Interviewer: The starting design is an antibody Fv against the archaeal DNA/RNA-binding protein Alba.

Target: MSEASEAVVLIGRKPTMNYVLATTMPLSEGKTVVLKARGRAISKAVDVAQVVTRRFVQDAEIQSVSIGTEEGRVGQDGRPRSVSTIEIRIAPKKSSAKKK

Starting design: VH: QVQLVQSGAEVKKPGASVKVSCKASGYTFDIYLMHWVRQAPGQGLEWMGRILPIIGLVKYAPRLQDRVTMTRDTSTSTVYMELSSLRSEDTAVYYCARAADFYDISNDSIAYWGQGTTVTVSS VL: DVVMTQSPLSLPVTLGQPASISCKSSQSIPEFLGFTLLNWFQQRPGQSPRRLIYKASDRSSGVPDRFSGSGSGTDFTLKISRVEAEDVGVYYCMQDLHFPLTFGQGTRLEIK

Folding the sequences together gives this model.
């Protein structure tokens, strides 16, 4: 039954509301959305998740939050640069199956 | 220069439906939430629901969700509110109202109001 | 639903004197992303409502500085430092944090 694809939203430098819309659309269709962000974009990803679940799709819920570290681009000096990461999974609540 | 112009007054009998329109101008229609709020004679304000026009996403007040429908026509920049199974208690002025800002999450509350549409339900 | 209770419901005021309107919520209205989602509206006789204050304390564009808002949690206040004749009308608070959005019952300001 969960054969519906997950939608992935990569949080970057656009305004927060652009990502809110990009997250809201697949959620309103019943899909799970995964927000992914690195470094400075992490705070924005959290803001997006909160705005979506509190103000746009109130019958969606944050299922999980995963944090980690990702090796960044290796510079010409040969040193790797690590960056913090986050993944936020948002899905419709099962008790709110009907959409309008 | 934001303008919200609503359709004219309606007189209805109990059990009928009413559909009120709200035509928007002076801004990018699709991306701002549009709310509907009503005010019974001599009474306060009651939030009915809202629509996000770009995708037609609605959210209704629980008290009204079985009788209210909100739609939009993006080609005419118009939102609609339809209330069915009318009762005398539904006699009110109905307002459309736009959220203040799309880009500022701290300023997205109701700010711009239409002129109101009087709906009278009488037998 | 969060109940917003205003007091007083009727507020006769002498021109040039201050006025104060209380709004209390049945549930706390904590900050959302650092913002208190509490609004004040003015409805002059025969007119549509007009937003005066958002985020509990920020004046909307074009609103005179004699209007101020304050408060947090469950207790909120709208103050008019010096009432003018054009301030006659009904004032509503509205919380925009909890679903559904709810208004106070209104405070009618009149010149005595």
């Amino acid at each position: 039954m969960s054969e519906a694809s997950e939608a992935v939203v990569l949080i970057g430098r656009k305004p927060t509301m652009n990502y809110v819309l990009a997250t809201t659309m697949p959620l309103s269709e019943g899909k799970t959305v995964v927000l992914k962000a690195r470094g400075r974009a992490i705070s924005k990803a959290v803001d997006v998740a909160q705005v979506v679940t509190r103000r746009f799709v109130q019958d969606a819920e944050i299922q999980s939050v995963s944090i980690g570290t990702e090796e960044g681009r290796v510079g010409q000096d040969g040193r790797p640069r690590s960056v913090s990461t986050i993944e936020i999974r948002i899905a419709p609540k099962k008790s709110s199956a009907k959409k309008k | 220069q934001v303008q919200l112009v609503q359709s004219g007054a309606e007189v209805k009998k109990p059990g009928a439906s009413v559909k009120v329109s709200c035509k928007a101008s002076g801004y990018t229609f699709d991306i701002y939430l549009m709310h509907w709020v009503r005010q019974a004679p001599g009474q306060g304000l009651e939030w009915m629901g809202r629509i996000l026009p770009i995708i037609g996403l609605v959210k209704y007040a629980p008290r009204l969700q079985d009788r209210v429908t909100m739609t939009r026509d993006t080609s005419t920049s118009t939102v609609y509110m339809e209330l069915s199974s009318l009762r005398s208690e539904d006699t009110a002025v109905y307002y459309c109202a736009r959220a203040a800002d799309f880009y500022d999450i701290s300023n997205d509350s109701i700010a711009y109001w239409g002129q109101g549409t009087t709906v009278t339900v009488s037998s | 639903d969060v109940v917003m209770t205003q007091s007083p419901l009727s507020l006769p005021v002498t021109l040039g004197q201050p006025a104060s309107i209380s709004c209390k919520s049945s549930q706390s209205i904590p900050e959302f992303l650092g913002f208190t989602l509490l609004n004040w509206f003015q409805q002059r006789p025969g007119q549509s409502p007009r937003r005066l204050i958002y985020k509990a304390s920020d004046r909307s564009s074009g609103v005179p500085d004699r209007f101020s808002g304050s408060g947090s949690g469950t207790d909120f206040t709208l103050k008019i430092s010096r009432v003018e004749a054009e301030d006659v009308g009904v004032y509503y608070c509205m919380q925009d944090l909890h679903f559904p959005l709810t208004f106070g019952q209104g405070t009618r300001l009149e010149i005595k």

How does it sit?

Designer: Every structure and outcome here is a computed prediction, not a laboratory measurement. Numbering is sequential along each chain, and antibody residues are marked heavy or light.

The heavy loops cover a hydrophobic, mostly helical target patch that includes Pro15, Met17, Leu21, Met25 and Phe56. Light Phe32 lies against target Gln50, Val51, Arg54 and Arg55. That last arginine forms salt bridges with heavy Asp108 and light Asp96.

Interviewer: The first mutant combines heavy serine 106 to valine, heavy aspartate 108 to leucine and light leucine 97 to tyrosine. Is Alba held more firmly?

Designer: Yes, more firmly in the prediction, making this the incumbent, our best so far. In CDR-H3, heavy Leu108 trades a salt bridge for packing against target Arg55 and Phe56, while heavy Val106 grazes Arg55. In CDR-L3, light Tyr97 packs against and hydrogen-bonds to target Arg54, which leucine only brushed. No single mutation can take the credit.

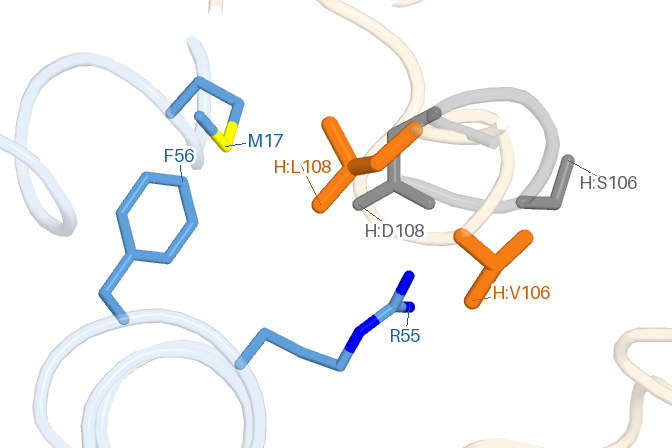
Heavy aspartate 108 to leucine and serine 106 to valine, with old side chains gray, new ones orange, and target Met17, Arg55 and Phe56 blue. Only one of the repeated predictions is pictured each time, with dashes for its possible hydrogen bonds; the text goes by what most predictions agree on, which may be fewer bonds.

Interviewer: Is light leucine 33 to threonine an upgrade?

Designer: No, a predicted downgrade. This CDR-L1 residue shifts from target Gln50 to Asp47. Heavy Ile31 also loses target Leu21, though heavy Lys59 gains Gln58. The larger, nonpolar leucine may cover this helix better.

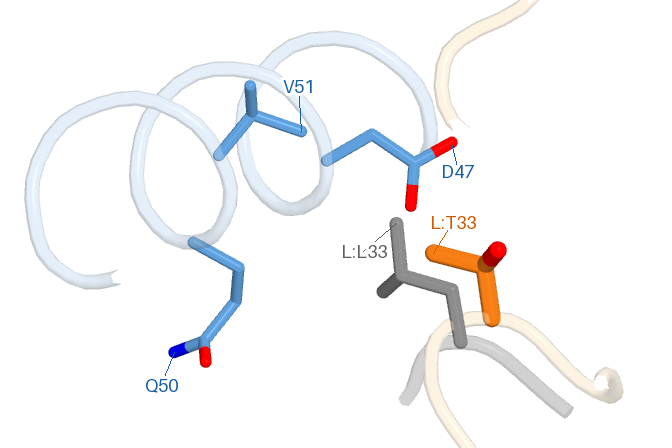
Light leucine 33 to threonine, beside target Asp47, Gln50 and Val51.

Interviewer: Would heavy alanine 99 to proline be preferred?

Designer: Yes, it is predicted to bind better and is carried forward. Neither residue makes steady target contact, but heavy Val106 gains a backbone hydrogen bond to target Arg55. Proline restricts the backbone, so it may steady CDR-H3.

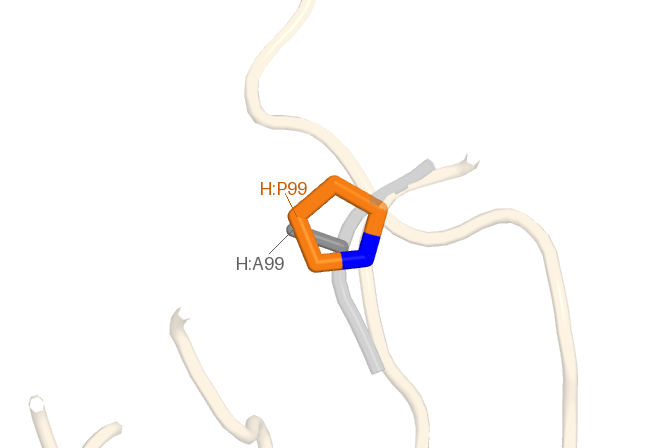
Heavy alanine 99 to proline, with no target residue close enough to draw.

Interviewer: Do heavy leucine 57 to tyrosine, phenylalanine 102 to leucine and tyrosine 103 to alanine improve binding?

Designer: No, modelled binding is far worse. In CDR-H2, heavy Tyr57 turns glancing contacts into packing against target Phe56 and Val57. But in CDR-H3, heavy Leu102 keeps target Met17 and loses Leu21, and heavy Ala103 loses Pro15. Removing both rings probably outweighs the gain.

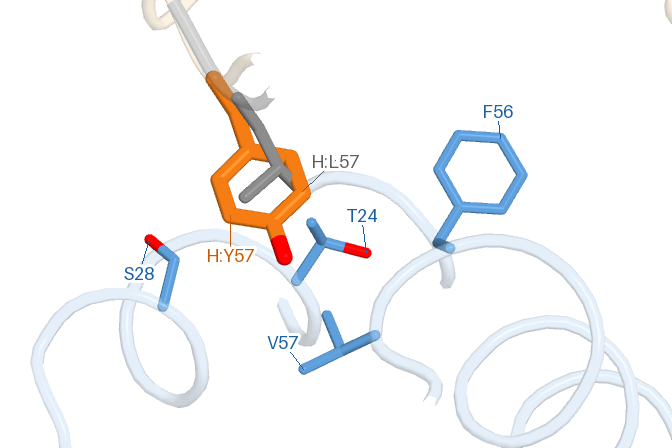
Heavy leucine 57 to tyrosine, beside target Thr24, Ser28, Phe56 and Val57.

Interviewer: Heavy tyrosine 103 to isoleucine with light phenylalanine 32 to tryptophan: upgrade or downgrade?

Designer: A large predicted downgrade. Both positions keep their target partners, and a backbone hydrogen bond is lost at heavy Val106 while another appears at light Tyr97. The contacts don't explain so large a drop.

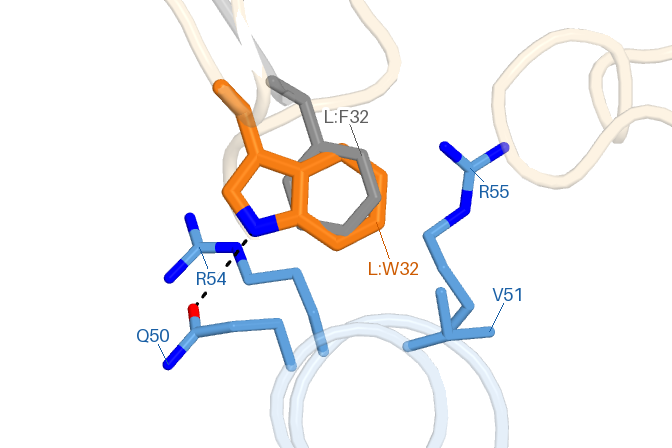
Light phenylalanine 32 to tryptophan, beside target Gln50, Val51, Arg54 and Arg55.

Interviewer: Would heavy phenylalanine 102 to leucine with heavy leucine 108 to tryptophan make the binder better?

Designer: Probably not; the prediction is far worse. Heavy Leu102 again loses target Leu21, and heavy Trp108 keeps target Phe56 but gives up Met17 and Arg55. Tryptophan may be too bulky there, though its effect isn't isolated.

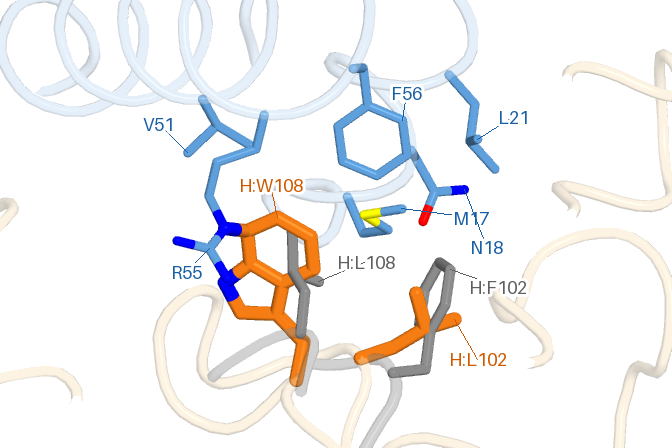
Heavy leucine 108 to tryptophan and phenylalanine 102 to leucine, around target Met17, Leu21, Arg55 and Phe56.

Interviewer: I'm curious whether heavy isoleucine 54 to serine with light serine 60 to aspartate holds Alba more firmly.

Designer: No, about as firmly in the model, so the incumbent stays. Neither position, in CDR-H2 and CDR-L2 respectively, steadily touches the target before or after, which may explain the tolerance.

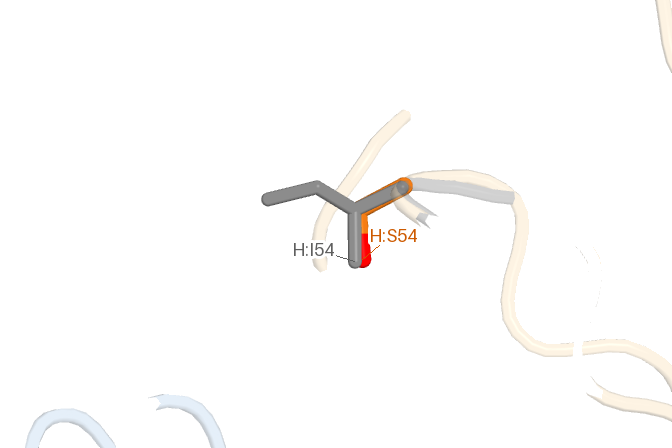
Heavy isoleucine 54 to serine, with no target residue close enough to draw.

Interviewer: Is heavy isoleucine 105 to proline an upgrade?

Designer: No, a predicted sideways move, and it isn't kept. This CDR-H3 position retains target Met17 and Val51 but loses Thr16 and Asp47, the latter picked up by light Leu33. Hydrogen bonds to target Arg54 and Arg55 also go, so the contacts don't fully explain the tie.

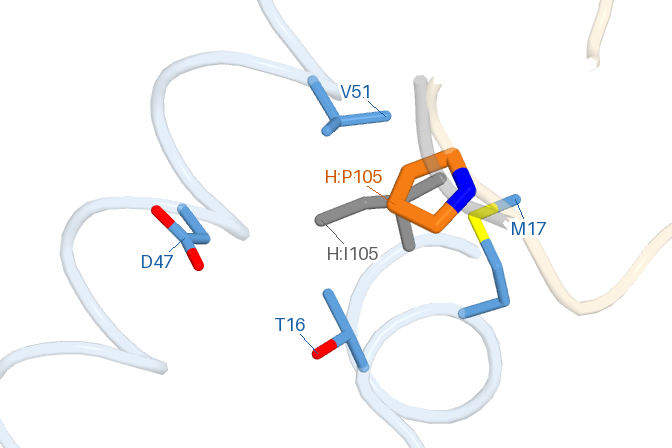
Heavy isoleucine 105 to proline, beside target Thr16, Met17, Asp47 and Val51.

Interviewer: Would a mutant with heavy leucine 33 to alanine, light leucine 33 to aspartate and light leucine 37 to arginine be preferred?

Designer: No, the incumbent is expected to bind far better, and the mutant cannot be placed reliably. These CDR-H1 and CDR-L1 leucines meet target Phe56, Gln50 and, faintly, Arg55, respectively. Alanine plausibly removes packing, while the new charges may repel target Asp47 and Arg55.

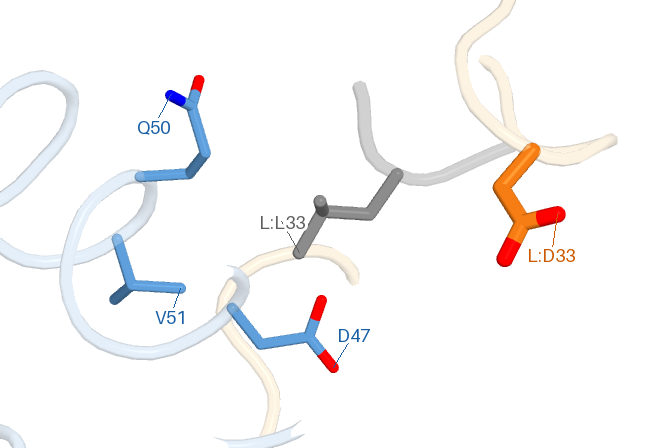
Light leucine 33 to aspartate, overlaid on the incumbent's pose beside target Asp47, Gln50 and Val51.

Interviewer: Do heavy phenylalanine 102 to leucine and isoleucine 105 to valine improve binding?

Designer: No, predicted binding is worse. Both smaller side chains keep target Met17, but heavy Leu102 loses Leu21 and heavy Val105 loses Asp47. Since heavy 105 tolerates proline, I suspect the missing ring.

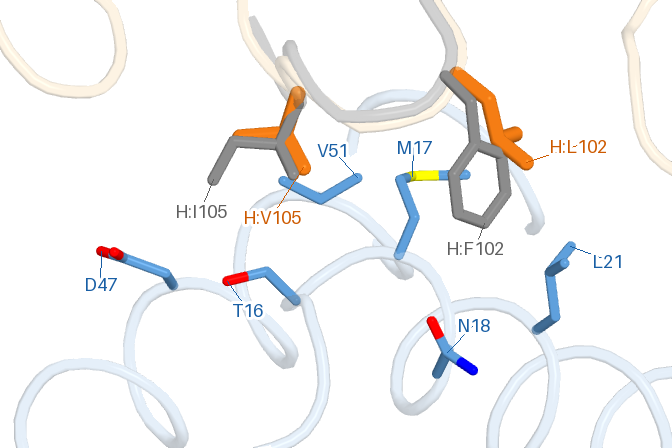
Heavy isoleucine 105 to valine and phenylalanine 102 to leucine, around target Met17, Leu21, Asp47 and Val51.

Interviewer: Is light phenylalanine 32 to isoleucine an upgrade or a downgrade?

Designer: A large computed downgrade. This CDR-L1 mutation alone leaves no dependable binding arrangement. Phenylalanine's flat ring spans target Gln50, Val51, Arg54 and Arg55, and branched isoleucine, although hydrophobic, probably cannot match that shape.

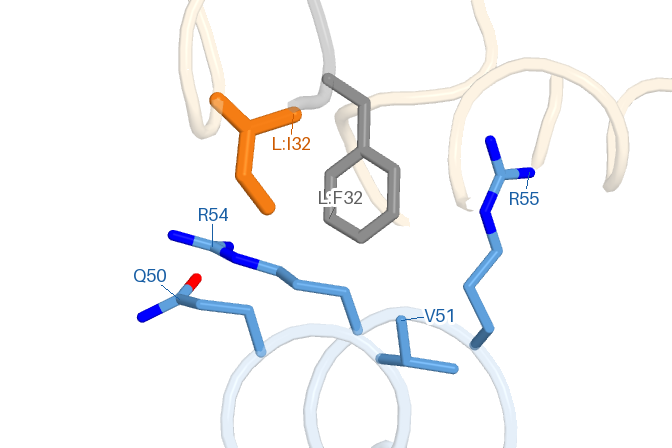
Light phenylalanine 32 to isoleucine, beside target Gln50, Val51, Arg54 and Arg55.

Interviewer: Do heavy leucine 52 to glutamine, light phenylalanine 32 to tyrosine and light tyrosine 97 to glutamate tighten the hold?

Designer: No, the predicted hold is far weaker, with no trustworthy placement. The mutations add polarity where heavy Leu52 meets target Phe56, light Tyr97 meets Arg54, and light Phe32 meets the same helix. Disrupted packing is plausible, but I can't apportion blame.

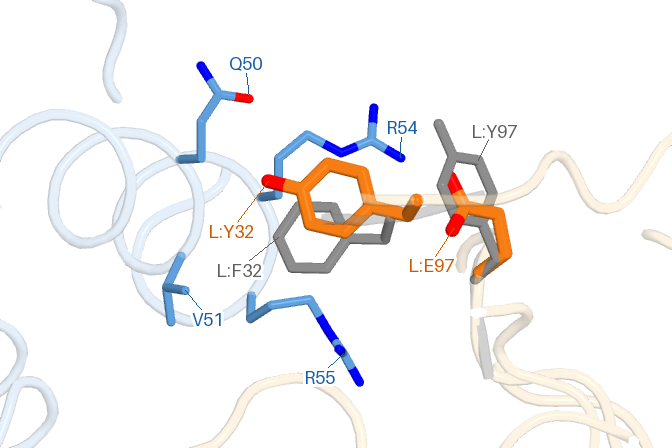
Light phenylalanine 32 to tyrosine and tyrosine 97 to glutamate, overlaid on the incumbent's pose beside target Gln50, Val51, Arg54 and Arg55.

Interviewer: Would heavy isoleucine 31 to tyrosine with heavy phenylalanine 102 to tryptophan make the binder better?

Designer: Probably not; it looks worse in the model. Heavy Trp102 adds target Asn18 to Met17 and Leu21. However, heavy Tyr31 in CDR-H1 only skims Leu21, where isoleucine packs, and heavy Leu108 loses target Arg55. Bigger rings need not fit better.

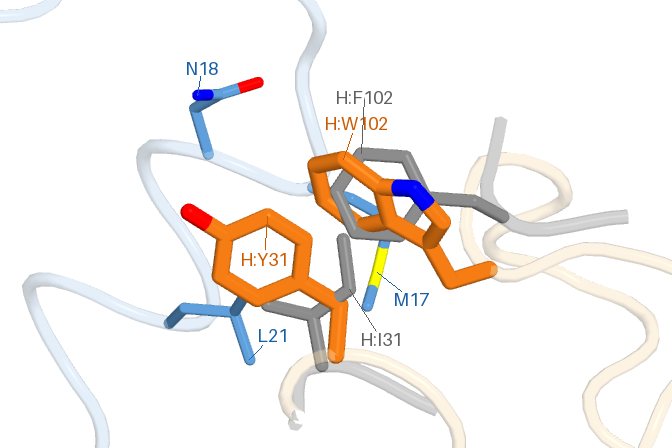
Heavy phenylalanine 102 to tryptophan and isoleucine 31 to tyrosine, beside target Met17, Asn18 and Leu21.

Interviewer: Is heavy isoleucine 55 to valine with heavy asparagine 107 to aspartate an upgrade?

Designer: Yes, a predicted upgrade, and both join the incumbent. Heavy Val55 in CDR-H2 keeps target Met25, while heavy 107 in CDR-H3 has no steady contact either way. Light Leu33 gains target Asp47, but the contacts offer no clear cause.

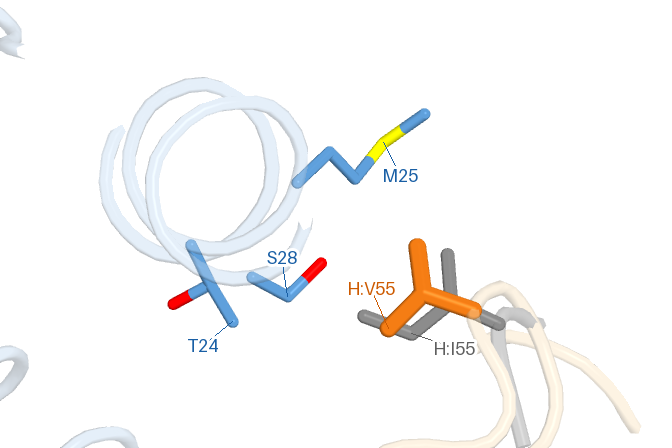
Heavy isoleucine 55 to valine, beside target Thr24, Met25 and Ser28.

Interviewer: Would heavy valine 106 to tryptophan be preferred?

Designer: No, the incumbent is predicted to bind better. This position's backbone hydrogen bond to target Arg55 disappears, and heavy Leu52 loses target Leu21. The bulky ring may shift the loop.

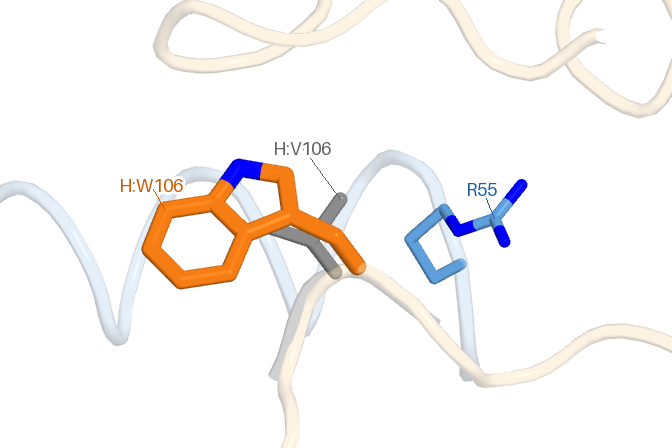
Heavy valine 106 to tryptophan, near target Arg55.

Interviewer: Does heavy isoleucine 54 to leucine improve binding?

Designer: No, it is computed as roughly neutral and isn't kept. Leucine rests against target Leu21 and Met25, whereas isoleucine only grazes Met25. Added contact doesn't guarantee a gain.

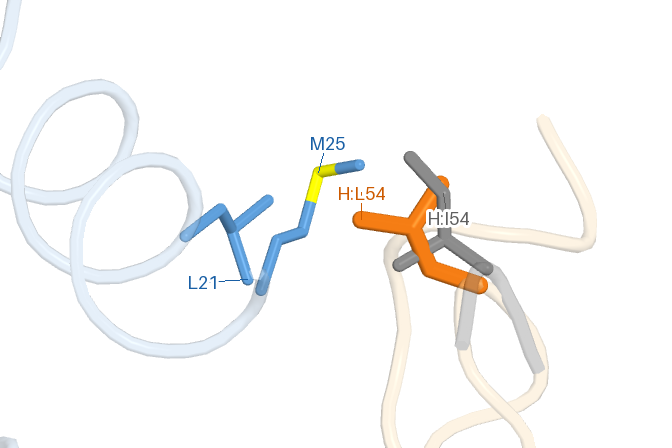
Heavy isoleucine 54 to leucine, beside target Leu21 and Met25.

Interviewer: Heavy tyrosine 103 to glutamine with heavy valine 106 to phenylalanine: upgrade or downgrade?

Designer: A predicted downgrade. Heavy Gln103 still meets target Pro15, but heavy Phe106 loses the backbone bond to target Arg55, and packing gained elsewhere doesn't compensate. That echoes tryptophan, suggesting large rings don't suit heavy 106.

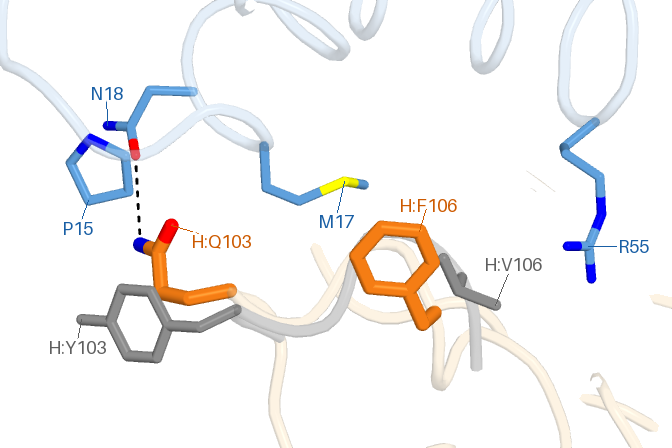
Heavy tyrosine 103 to glutamine and valine 106 to phenylalanine, near target Pro15, Met17, Asn18 and Arg55.

Interviewer: Which design is best overall?

Designer: The one carrying heavy Val55, Pro99, Val106, Asp107 and Leu108, plus light Tyr97. It is predicted to bind far better than the start, with a confidently modelled interface.

Final design: VH: QVQLVQSGAEVKKPGASVKVSCKASGYTFDIYLMHWVRQAPGQGLEWMGRILPIVGLVKYAPRLQDRVTMTRDTSTSTVYMELSSLRSEDTAVYYCARPADFYDIVDLSIAYWGQGTTVTVSS VL: DVVMTQSPLSLPVTLGQPASISCKSSQSIPEFLGFTLLNWFQQRPGQSPRRLIYKASDRSSGVPDRFSGSGSGTDFTLKISRVEAEDVGVYYCMQDYHFPLTFGQGTRLEIK

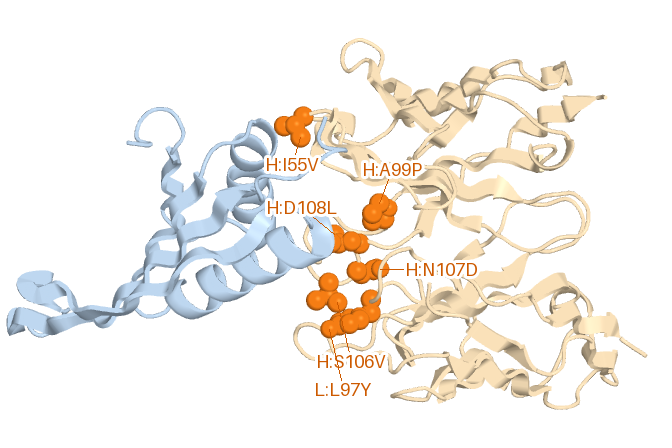
The final complex, with the target pale blue, the binder pale orange and side chains that differ from the start as orange spheres.

Interviewer: What does this target want from a binder?

Designer: The predictions favor closely fitted hydrophobic packing. That means phenylalanine at light 32 against the target's Gln50 to Arg55 stretch, with leucine beside it at light 33, and phenylalanine at heavy 102 over target Met17 and Leu21. They favor leucines at heavy 33, 52 and 108 around target Phe56, and tyrosine at heavy 103 on Pro15, though these heavy-chain preferences rest on combined mutations.

Around the target's arginines, they favor light Tyr97 on Arg54, light Asp96 pairing with Arg55, and a CDR-H3 with heavy Pro99 and a compact heavy Val106 whose backbone reaches Arg55. Heavy 54 is forgiving. The predictions argue against replacing either phenylalanine, putting large rings at heavy 106 or 108, and swapping the packing leucines for polar or charged residues.